User: What chemical problem does this site on cytochrome b561 from Pseudomonadaceae pose for an antibody Fv?

Target: MIRFHGQAATHNAGLLIGRLCRHFHHKGSIETMEDGAQVRFDFGQCRMRAVAEHLLLDCQVADEPAGQRMRFVLEDHLLRFARHETLQLEWQAAPLEDDA

Starting Fv: VH: EVQLQESGPSLVKPSQTLSLTCSVTGDSIEYDEWSWIRKFPGNKLEYMGYILDEDYPSYHPSLKSRISITRDTSKNQYYLQLNSVTTEDTATYYCARWEDGYWGQGTSVTVSS VL: DIVLTQSPATLSVTPGDSVSLSCRASQSLRYGLHWYQQKSHESPRLLIKYNTILMSGIPSRFSGSGSGTDFTLSINSVETEDFGMYFCQQHFRLTLTFGGGTKLEIK

Backbone model:
């Protein structure tokens, strides 16, 4: 298992989470929460949170190819859904001990 | 199962507006990305645009000045409007949820006097 | 604008042959290339998305590969139902385009 985090500075994290959940409604399992949502794909999962001026992503996948797929899918869709806002995602590895 | 079906006129005169309807069954169009794609004579495919929600259509730049994609979630339908058509708009028009591989059967539209 | 160039334009083969169809992008793509089959009088059928992911119900003789600007659809042991048009398609940011197609026909 590989775990990694993503983050982007944005005034619109909640809106972006909402658009992403609507888009993936038929493509994965969506669980909404008070501060965000969780999306489960066949290749991995991502917990998304709107915190202050940031969109936070917590991803867990089986291997590195699945990790590359997760980052690509998330970047592609979030950049499109940002519409008029310039969004820049930053990724970093994370420890496996914090099981969500 | 998800099914998409195009409907509309098969013949449109130059300078008129082409209006097509995509009727969807099996899933709600409230979710996902819903597209219009056309195939020209000679087998060239062009992605015309999509709608994610009523506030977020996106269009091919060459069509942006004359295309509109809208939806009616209560009817589970979405629509293509292409203004000021010319003979170069003669094509087979498809509605699609392309990311999941769901396409309509296509409807042939000829633009001719 | 991203341009997708498919080659060859036509590929004539005998059933049982193995073939490779090429799609070249004018700019580097990062796993955002999809492959479609379209037979006469049918709608396009999505075969592969994100370079390598085979869609459910598509025979395992189809596979995709490639990186950067060069992408390949491979068909191991072509069957008679495989003849038709093949298109690559990309979506990256707001640019959505199709290649010109490769016709796979019986020799």
């Amino acid at each position: 298992m590989i775990r990694f985090h993503g983050q982007a500075a944005t005034h619109n994290a909640g809106l972006l989470i909402g658009r992403l959940c609507r888009h993936f409604h038929h493509k994965g399992s969506i669980e909404t929460m008070e501060d965000g949502a969780q999306v489960r794909f066949d290749f991995g999962q991502c917990r998304m949170r709107a915190v202050a001026e940031h969109l936070l992503l917590d991803c867990q996948v089986a291997d590195e190819p699945a990790g590359q797929r997760m980052r690509f899918v998330l970047e592609d869709h979030l950049l499109r859904f940002a519409r008029h806002e310039t969004l820049q995602l930053e990724w970093q590895a994370a420890p496996l001990e914090d099981d969500a | 199962e998800v099914q998409l079906q195009e409907s509309g006129p098969s013949l449109v005169k130059p300078s008129q507006t082409l209006s097509l309807t995509c009727s969807v069954t099996g899933d709600s169009i409230e979710y996902d990305e819903w597209s219009w794609i056309r195939k020209f004579p000679g087998n060239k495919l062009e992605y015309m645009g999509y709608i994610l929600d009523e506030d977020y259509p996106s269009y091919h730049p060459s069509l942006k000045s004359r295309i509109s994609i809208t939806r009616d979630t209560s009817k589970n339908q979405y629509y293509l409007q292409l203004n000021s058509v010319t003979t170069e708009d003669t094509a087979t028009y498809y509605c699609a949820r392309w990311e999941d591989g769901y396409w309509g059967q296509g409807t042939s539209v000829t633009v001719s006097s | 604008d991203i341009v997708l160039t498919q080659s060859p334009a036509t590929l004539s083969v005998t059933p049982g042959d193995s073939v490779s169809l090429s799609c070249r992008a004018s700019q580097s793509l990062r796993y955002g290339l999809h492959w479609y089959q379209q037979k006469s009088h049918e709608s396009p059928r999505l075969l592969i998305k994100y370079n390598t992911i085979l869609m459910s119900g598509i025979p395992s003789r189809f596979s995709g590969s490639g990186s950067g600007t060069d992408f390949t659809l491979s068909i191991n042991s072509v069957e008679t139902e495989d003849f038709g048009m093949y298109f690559c398609q990309q979506h990256f940011r707001l640019t959505l385009t199709f290649g010109g197609g490769t016709k796979l026909e019986i020799k």

Advisor: The largely helical surface mixes arginines and histidines with acidic and aromatic side chains, so a binder must accommodate both charges while covering nonpolar patches. All structures and outcomes here are computed predictions, unverified by measurement.

Numbering is sequential along each chain. H: and L: mark the binder's heavy and light chains, and target residues have no prefix. Each candidate is compared with the baseline, the best design so far.

User: Does H:Tyr31 to Phe improve complementarity with the target?

Advisor: No, predicted binding is essentially unchanged, and the baseline stays. Either ring in this CDR-H1 position rests against Arg22, His25 and His26, so the hydroxyl appears dispensable.

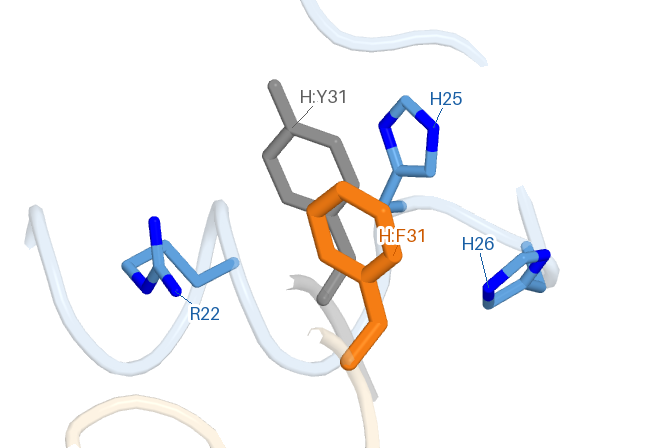
H:Tyr31 to Phe beside Arg22, His25 and His26, with the old side chain gray, the new one orange and target residues blue. Here and below, any dashes link polar atoms that lie close in one sampled model; the text goes by what most predictions agree on, which may be fewer bonds.

User: Do H:Asp55 to Gly and H:Glu99 to Gly make this a better binder?

Advisor: No, a far worse one by prediction, and the model cannot place it reliably. H:Asp55 in CDR-H2 has no lasting target contact, whereas H:Glu99 in CDR-H3 hydrogen-bonds to His23 and His77 and forms salt bridges with Lys27 and Arg80. Removing that network is the likelier cause, though the substitutions are not separated. Neither is kept.

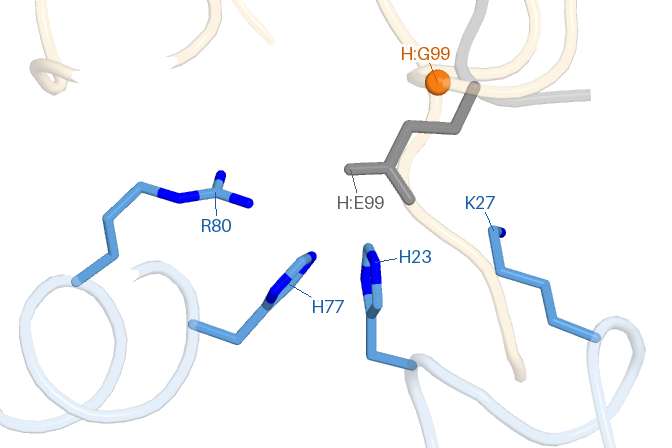
H:Glu99 to Gly, laid onto the earlier pose, with His23, Lys27, His77 and Arg80.

User: Tell me if L:Arg30 to Gln with L:Tyr31 to Phe compromises binding.

Advisor: No, modelled binding is intact, and the baseline stands. In CDR-L1, position 30 trades its salt bridge with Glu75 for contact with Phe72, while ring 31 goes from grazing Phe72 to lying against Gln68, Arg69 and Phe72. Added packing may offset the lost charge pair.

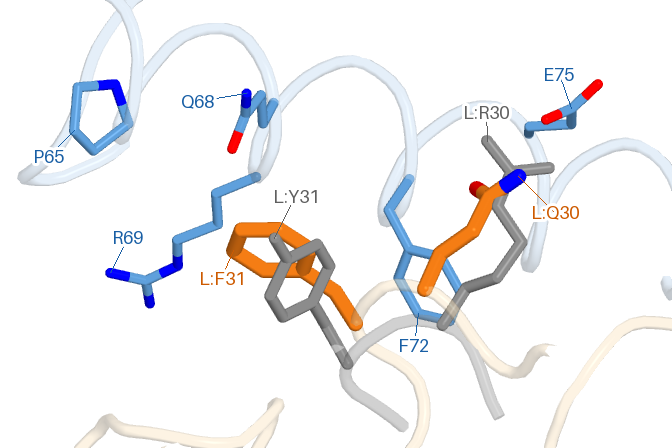
L:Arg30 to Gln and L:Tyr31 to Phe near Gln68, Arg69, Phe72 and Glu75.

User: Is H:Leu52 to Gln with L:Leu94 to Asn harmful or helpful to the complex?

Advisor: Helpful, by a large predicted margin, and this candidate becomes the baseline. H:Gln52 in CDR-H2 keeps leucine's contact with Phe81 and adds a hydrogen bond to Arg83. Position 94 in CDR-L3 goes from no stable contact to brushing Arg80. Amides may suit these arginine-rich surroundings better than leucines, but neither substitution can take the credit alone.

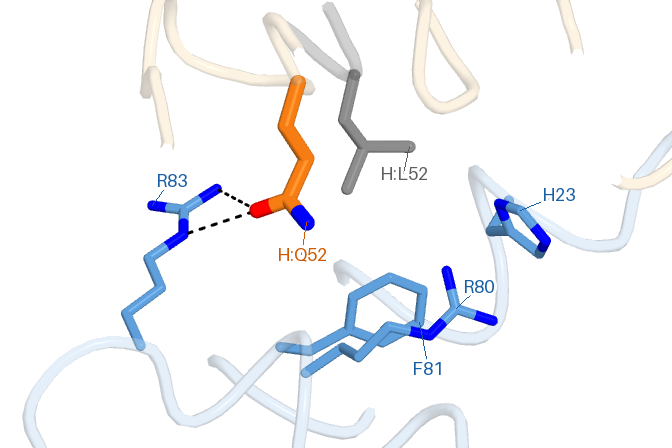
H:Leu52 to Gln among His23, Arg80, Phe81 and Arg83.

User: Does L:Arg30 to Lys improve the fit at the interface?

Advisor: No, computed binding is unchanged, so arginine stays. Lysine preserves both the positive charge and the salt bridge with Glu75.

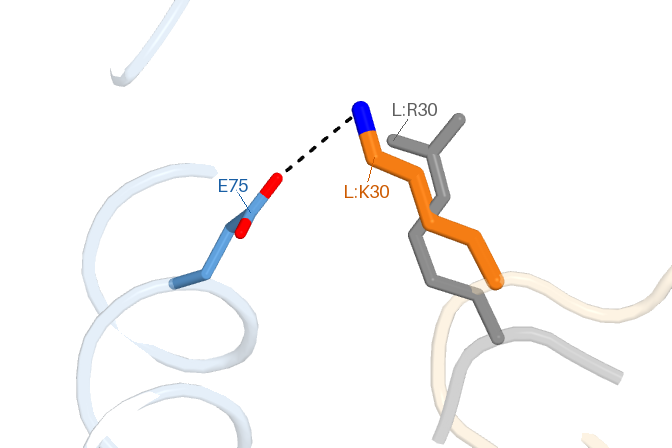
L:Arg30 to Lys beside Glu75.

User: Does L:Arg93 to Lys make a better binder?

Advisor: No, it is predicted to be no different and is not adopted. This CDR-L3 arginine only skims Leu79, Arg80, Arg83 and Glu85, and lysine skims just Arg80, so little seems to be at stake.

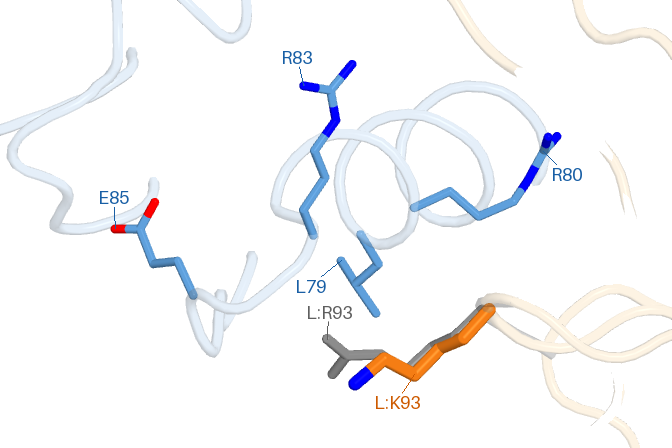
L:Arg93 to Lys near Leu79, Arg80, Arg83 and Glu85.

User: Tell me if H:Asp32 to Thr with H:Glu99 to Gln compromises binding.

Advisor: Yes, predicted binding is severely compromised, and both are discarded. Position 32 in CDR-H1 swaps a hydrogen bond to His26 for contact with His23. H:Gln99 hydrogen-bonds to Asp76, His77 and Arg80, but lacks glutamate's bond to His23 and its salt bridges with Lys27 and Arg80. Neutral groups seem poor substitutes for acids on this basic patch, although the blame cannot be divided between them.

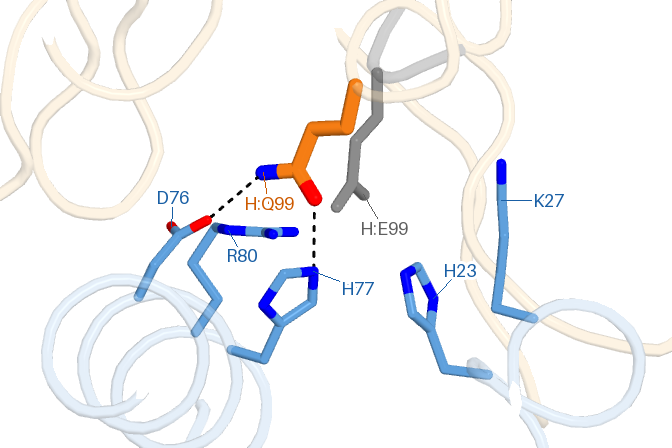
H:Glu99 to Gln among His23, Lys27, Asp76, His77 and Arg80.

User: Is H:Gln52 to Val harmful or helpful?

Advisor: Neither; it is roughly neutral in the model, and glutamine remains. Valine gives up the Phe81 contact and the hydrogen bond to Arg83, which it now only grazes. That bond therefore seems inessential, and the contacts leave the earlier gain with H:Gln52 and L:Asn94 unexplained.

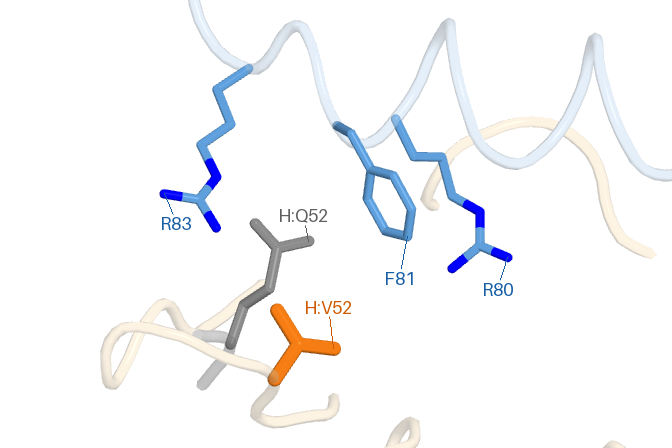
H:Gln52 to Val near Arg80, Phe81 and Arg83.

User: Does H:Asp53 to Gln improve complementarity?

Advisor: Yes, predicted binding improves, and H:Gln53 joins the baseline. In CDR-H2, aspartate's salt bridge with Arg22 becomes a hydrogen bond, and the backbone bond to Arg83 persists. Glutamine also reaches Arg19, lying against it and hydrogen-bonding to its backbone. A longer side chain that can both donate and accept hydrogen bonds apparently outweighs the lost charge.

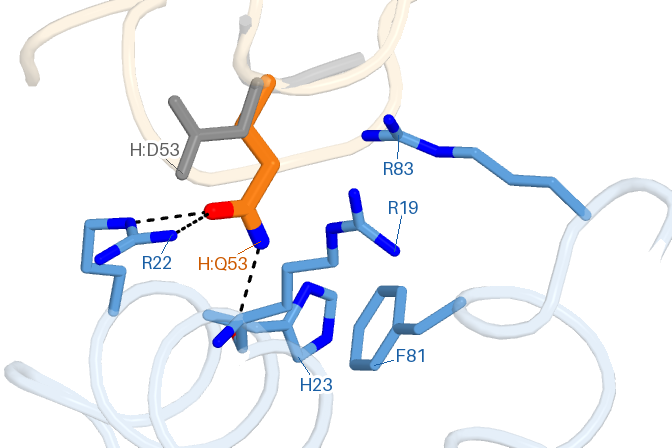
H:Asp53 to Gln with Arg19, Arg22, His23 and Arg83.

User: Do H:Gln52 to Phe and H:Gln53 to Trp make a better binder?

Advisor: No, a much worse one in the predictions, so both glutamines stay. H:Phe52 still meets Phe81, and H:Trp53 lies against Arg19, Arg22 and His23, but the hydrogen bonds from these positions to Arg19, Arg22 and Arg83 vanish. Since valine is tolerated at 52, the cost may come from lost bonding at 53 or from the bulk of either ring.

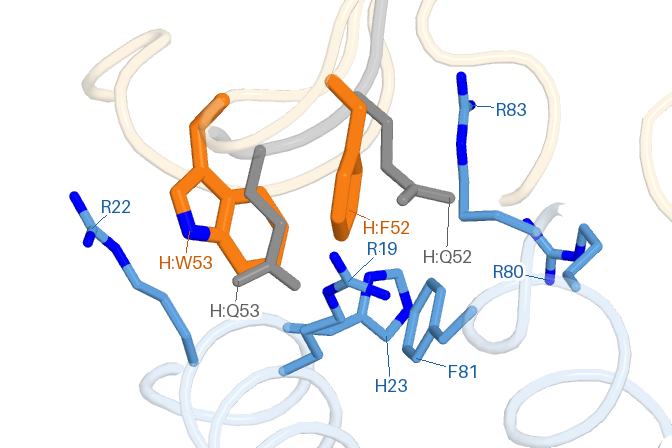
H:Gln52 to Phe and H:Gln53 to Trp among Arg19, Arg22, His23, Phe81 and Arg83.

User: Tell me if L:Tyr31 to His compromises binding.

Advisor: No, binding is expected to hold, and the baseline is unchanged. The smaller ring sits against Glu75 and Asp76 as tyrosine does. Elsewhere, H:Asp100 loses its salt bridge with Lys27 at no evident cost.

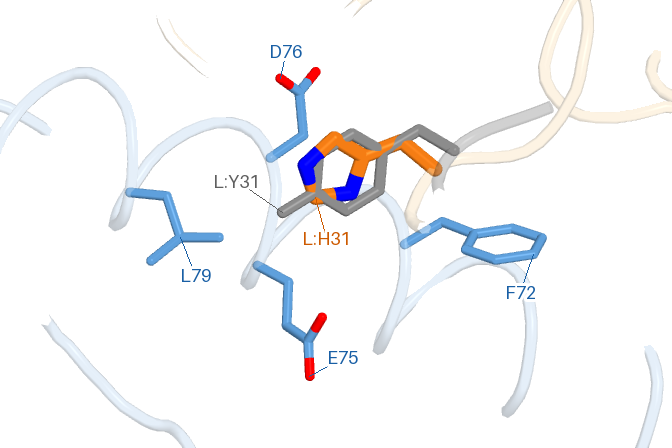
L:Tyr31 to His near Phe72, Glu75, Asp76 and Leu79.

User: Is H:Tyr56 to Arg harmful or helpful to the complex?

Advisor: Harmful, with a large predicted loss, so tyrosine is retained. Both residues in this CDR-H2 position lie against Arg83 and hydrogen-bond to His84, but arginine brings a positive charge close to Arg83. Repulsion is the likely problem. H:Glu33 also loses its packing against Arg80, and H:Gln52 its contact with Phe81.

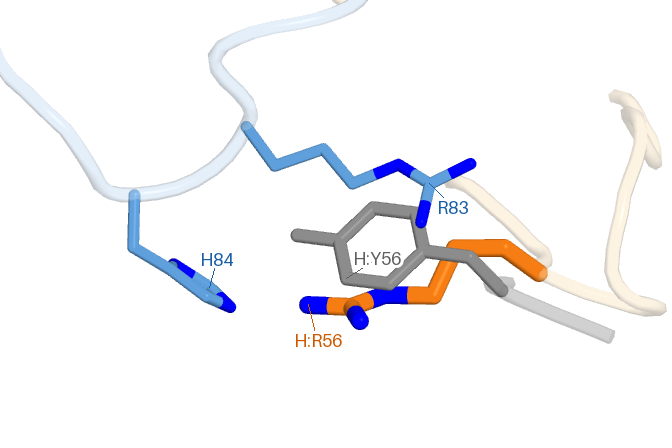
H:Tyr56 to Arg beside Arg83 and His84.

User: Does H:Glu33 to Phe improve complementarity with the target?

Advisor: Yes, modelled binding improves, making this candidate the baseline. The CDR-H1 glutamate forms a salt bridge with Arg80, whereas phenylalanine nestles against His23, Arg80 and Phe81. H:Tyr31 gains a backbone hydrogen bond to His23, and H:Gln52 bonds to the backbone of Arg80. Covering this patch with a nonpolar group seems worth more than the charge pairing, even though H:Glu99 and H:Asp100 also lose salt bridges, with Arg80 and Lys27 respectively.

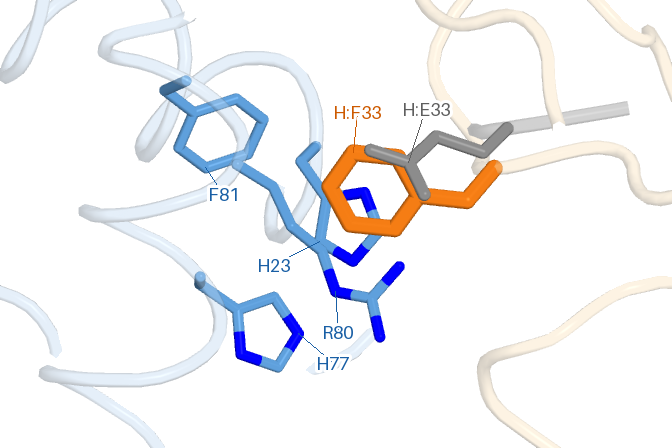
H:Glu33 to Phe among His23, His77, Arg80 and Phe81.

User: Does H:Phe33 to Ile make a better binder?

Advisor: No, it is about the same by prediction, and phenylalanine stays. Isoleucine misses Phe81 but still covers His23 and Arg80, while L:His91 and L:Arg93 gain backbone hydrogen bonds to Arg80. Nonpolar bulk appears to suffice without an aromatic ring.

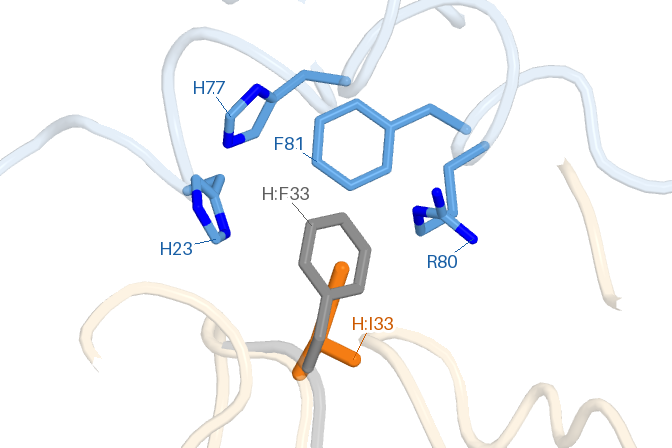
H:Phe33 to Ile with His23, His77, Arg80 and Phe81.

User: Tell me if L:Asn51 to Lys compromises binding.

Advisor: No, computed binding is intact, though the substitution is not kept. This CDR-L2 asparagine only brushes Phe72, and lysine finds no consistent partner, suggesting a peripheral position.

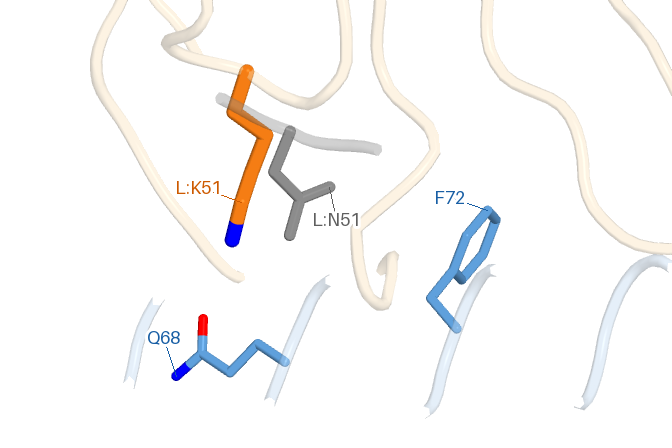
L:Asn51 to Lys near Gln68 and Phe72.

User: Is L:His91 to Asp harmful or helpful?

Advisor: Neither; it is predicted to be roughly neutral, and histidine remains. Both residues in this CDR-L3 position contact Arg80, and aspartate adds a salt bridge to it. The cost of stripping water from a carboxylate may cancel that benefit.

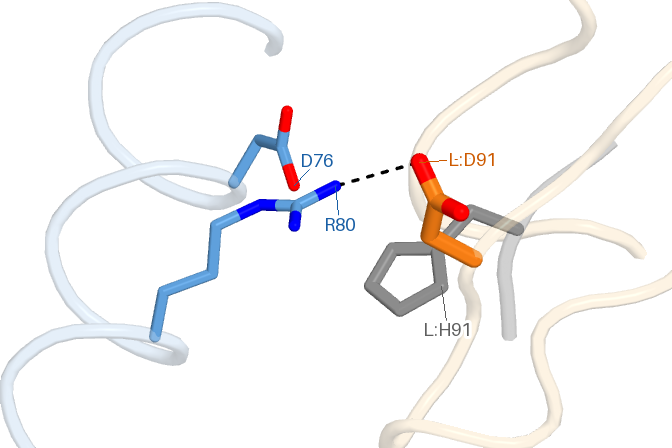
L:His91 to Asp near Asp76 and Arg80.

User: Does L:Ile53 to Val improve the fit?

Advisor: No, predicted binding is unchanged, and the baseline holds. Either branched side chain in this CDR-L2 position rests against Arg69, so the extra carbon seems to matter little.

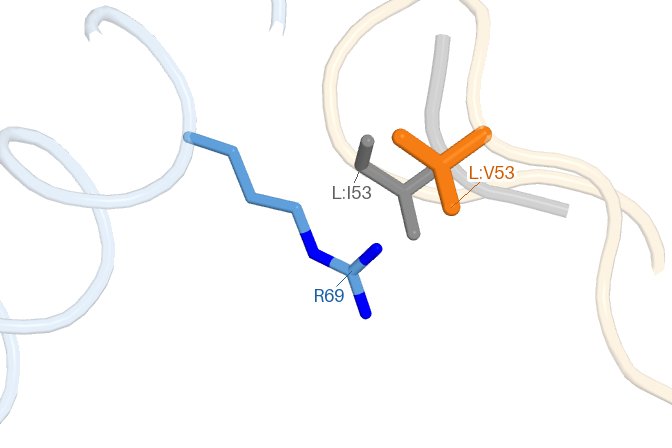
L:Ile53 to Val beside Arg69.

User: Which design comes out best overall?

Advisor: The one carrying H:Glu33 to Phe, H:Leu52 to Gln, H:Asp53 to Gln and L:Leu94 to Asn. It is predicted to bind far better than the starting Fv, and its interface is modelled with confidence.

Final Fv: VH: EVQLQESGPSLVKPSQTLSLTCSVTGDSIEYDFWSWIRKFPGNKLEYMGYIQQEDYPSYHPSLKSRISITRDTSKNQYYLQLNSVTTEDTATYYCARWEDGYWGQGTSVTVSS VL: DIVLTQSPATLSVTPGDSVSLSCRASQSLRYGLHWYQQKSHESPRLLIKYNTILMSGIPSRFSGSGSGTDFTLSINSVETEDFGMYFCQQHFRNTLTFGGGTKLEIK

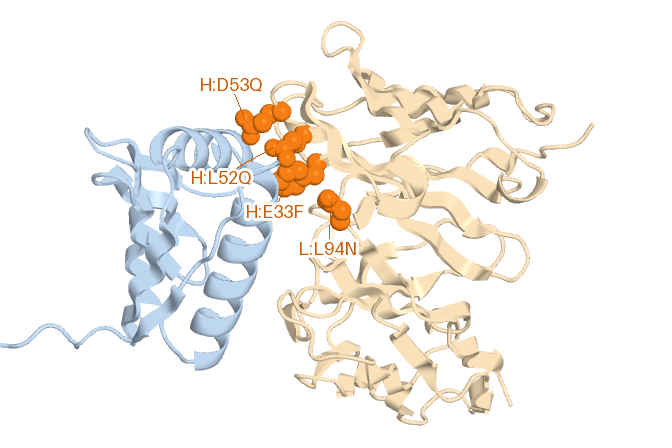
The final complex, with the target pale blue, the binder pale orange and side chains that differ from the start as orange spheres.

User: What does this target want from a binder?

Advisor: The predictions favor a heavy chain that matches each part of the basic surface differently. Position 33 suits a nonpolar side chain, Phe or Ile, over His23 and Arg80. Position 53 suits glutamine, bonding to Arg22 and the Arg19 backbone, and position 56 suits tyrosine against Arg83 and His84. Glutamine or valine serves at 52, with L:Asn94 present in both cases.

The acids H:Asp32, paired with Lys27, and H:Glu99, bonded to His23 and His77, look worth keeping, though the evidence comes only from paired substitutions. In the final model, H:Glu54 also pairs with Arg19, Arg22 and Arg83, and H:Trp98 and L:Tyr50 cover the helix around Asp76, but none is varied here. Light-chain positions 30, 31, 51, 53, 91 and 93 tolerate the substitutions tried.

The predictions argue against a positive charge beside Arg83, large rings at heavy-chain positions 52 and 53 together, and removing H:Glu99's charge along with that of H:Asp32 or H:Asp55. They also caution against choosing residues for salt bridges alone: at heavy-chain positions 33 and 53, a well-fitting neutral side chain is favored over an acid.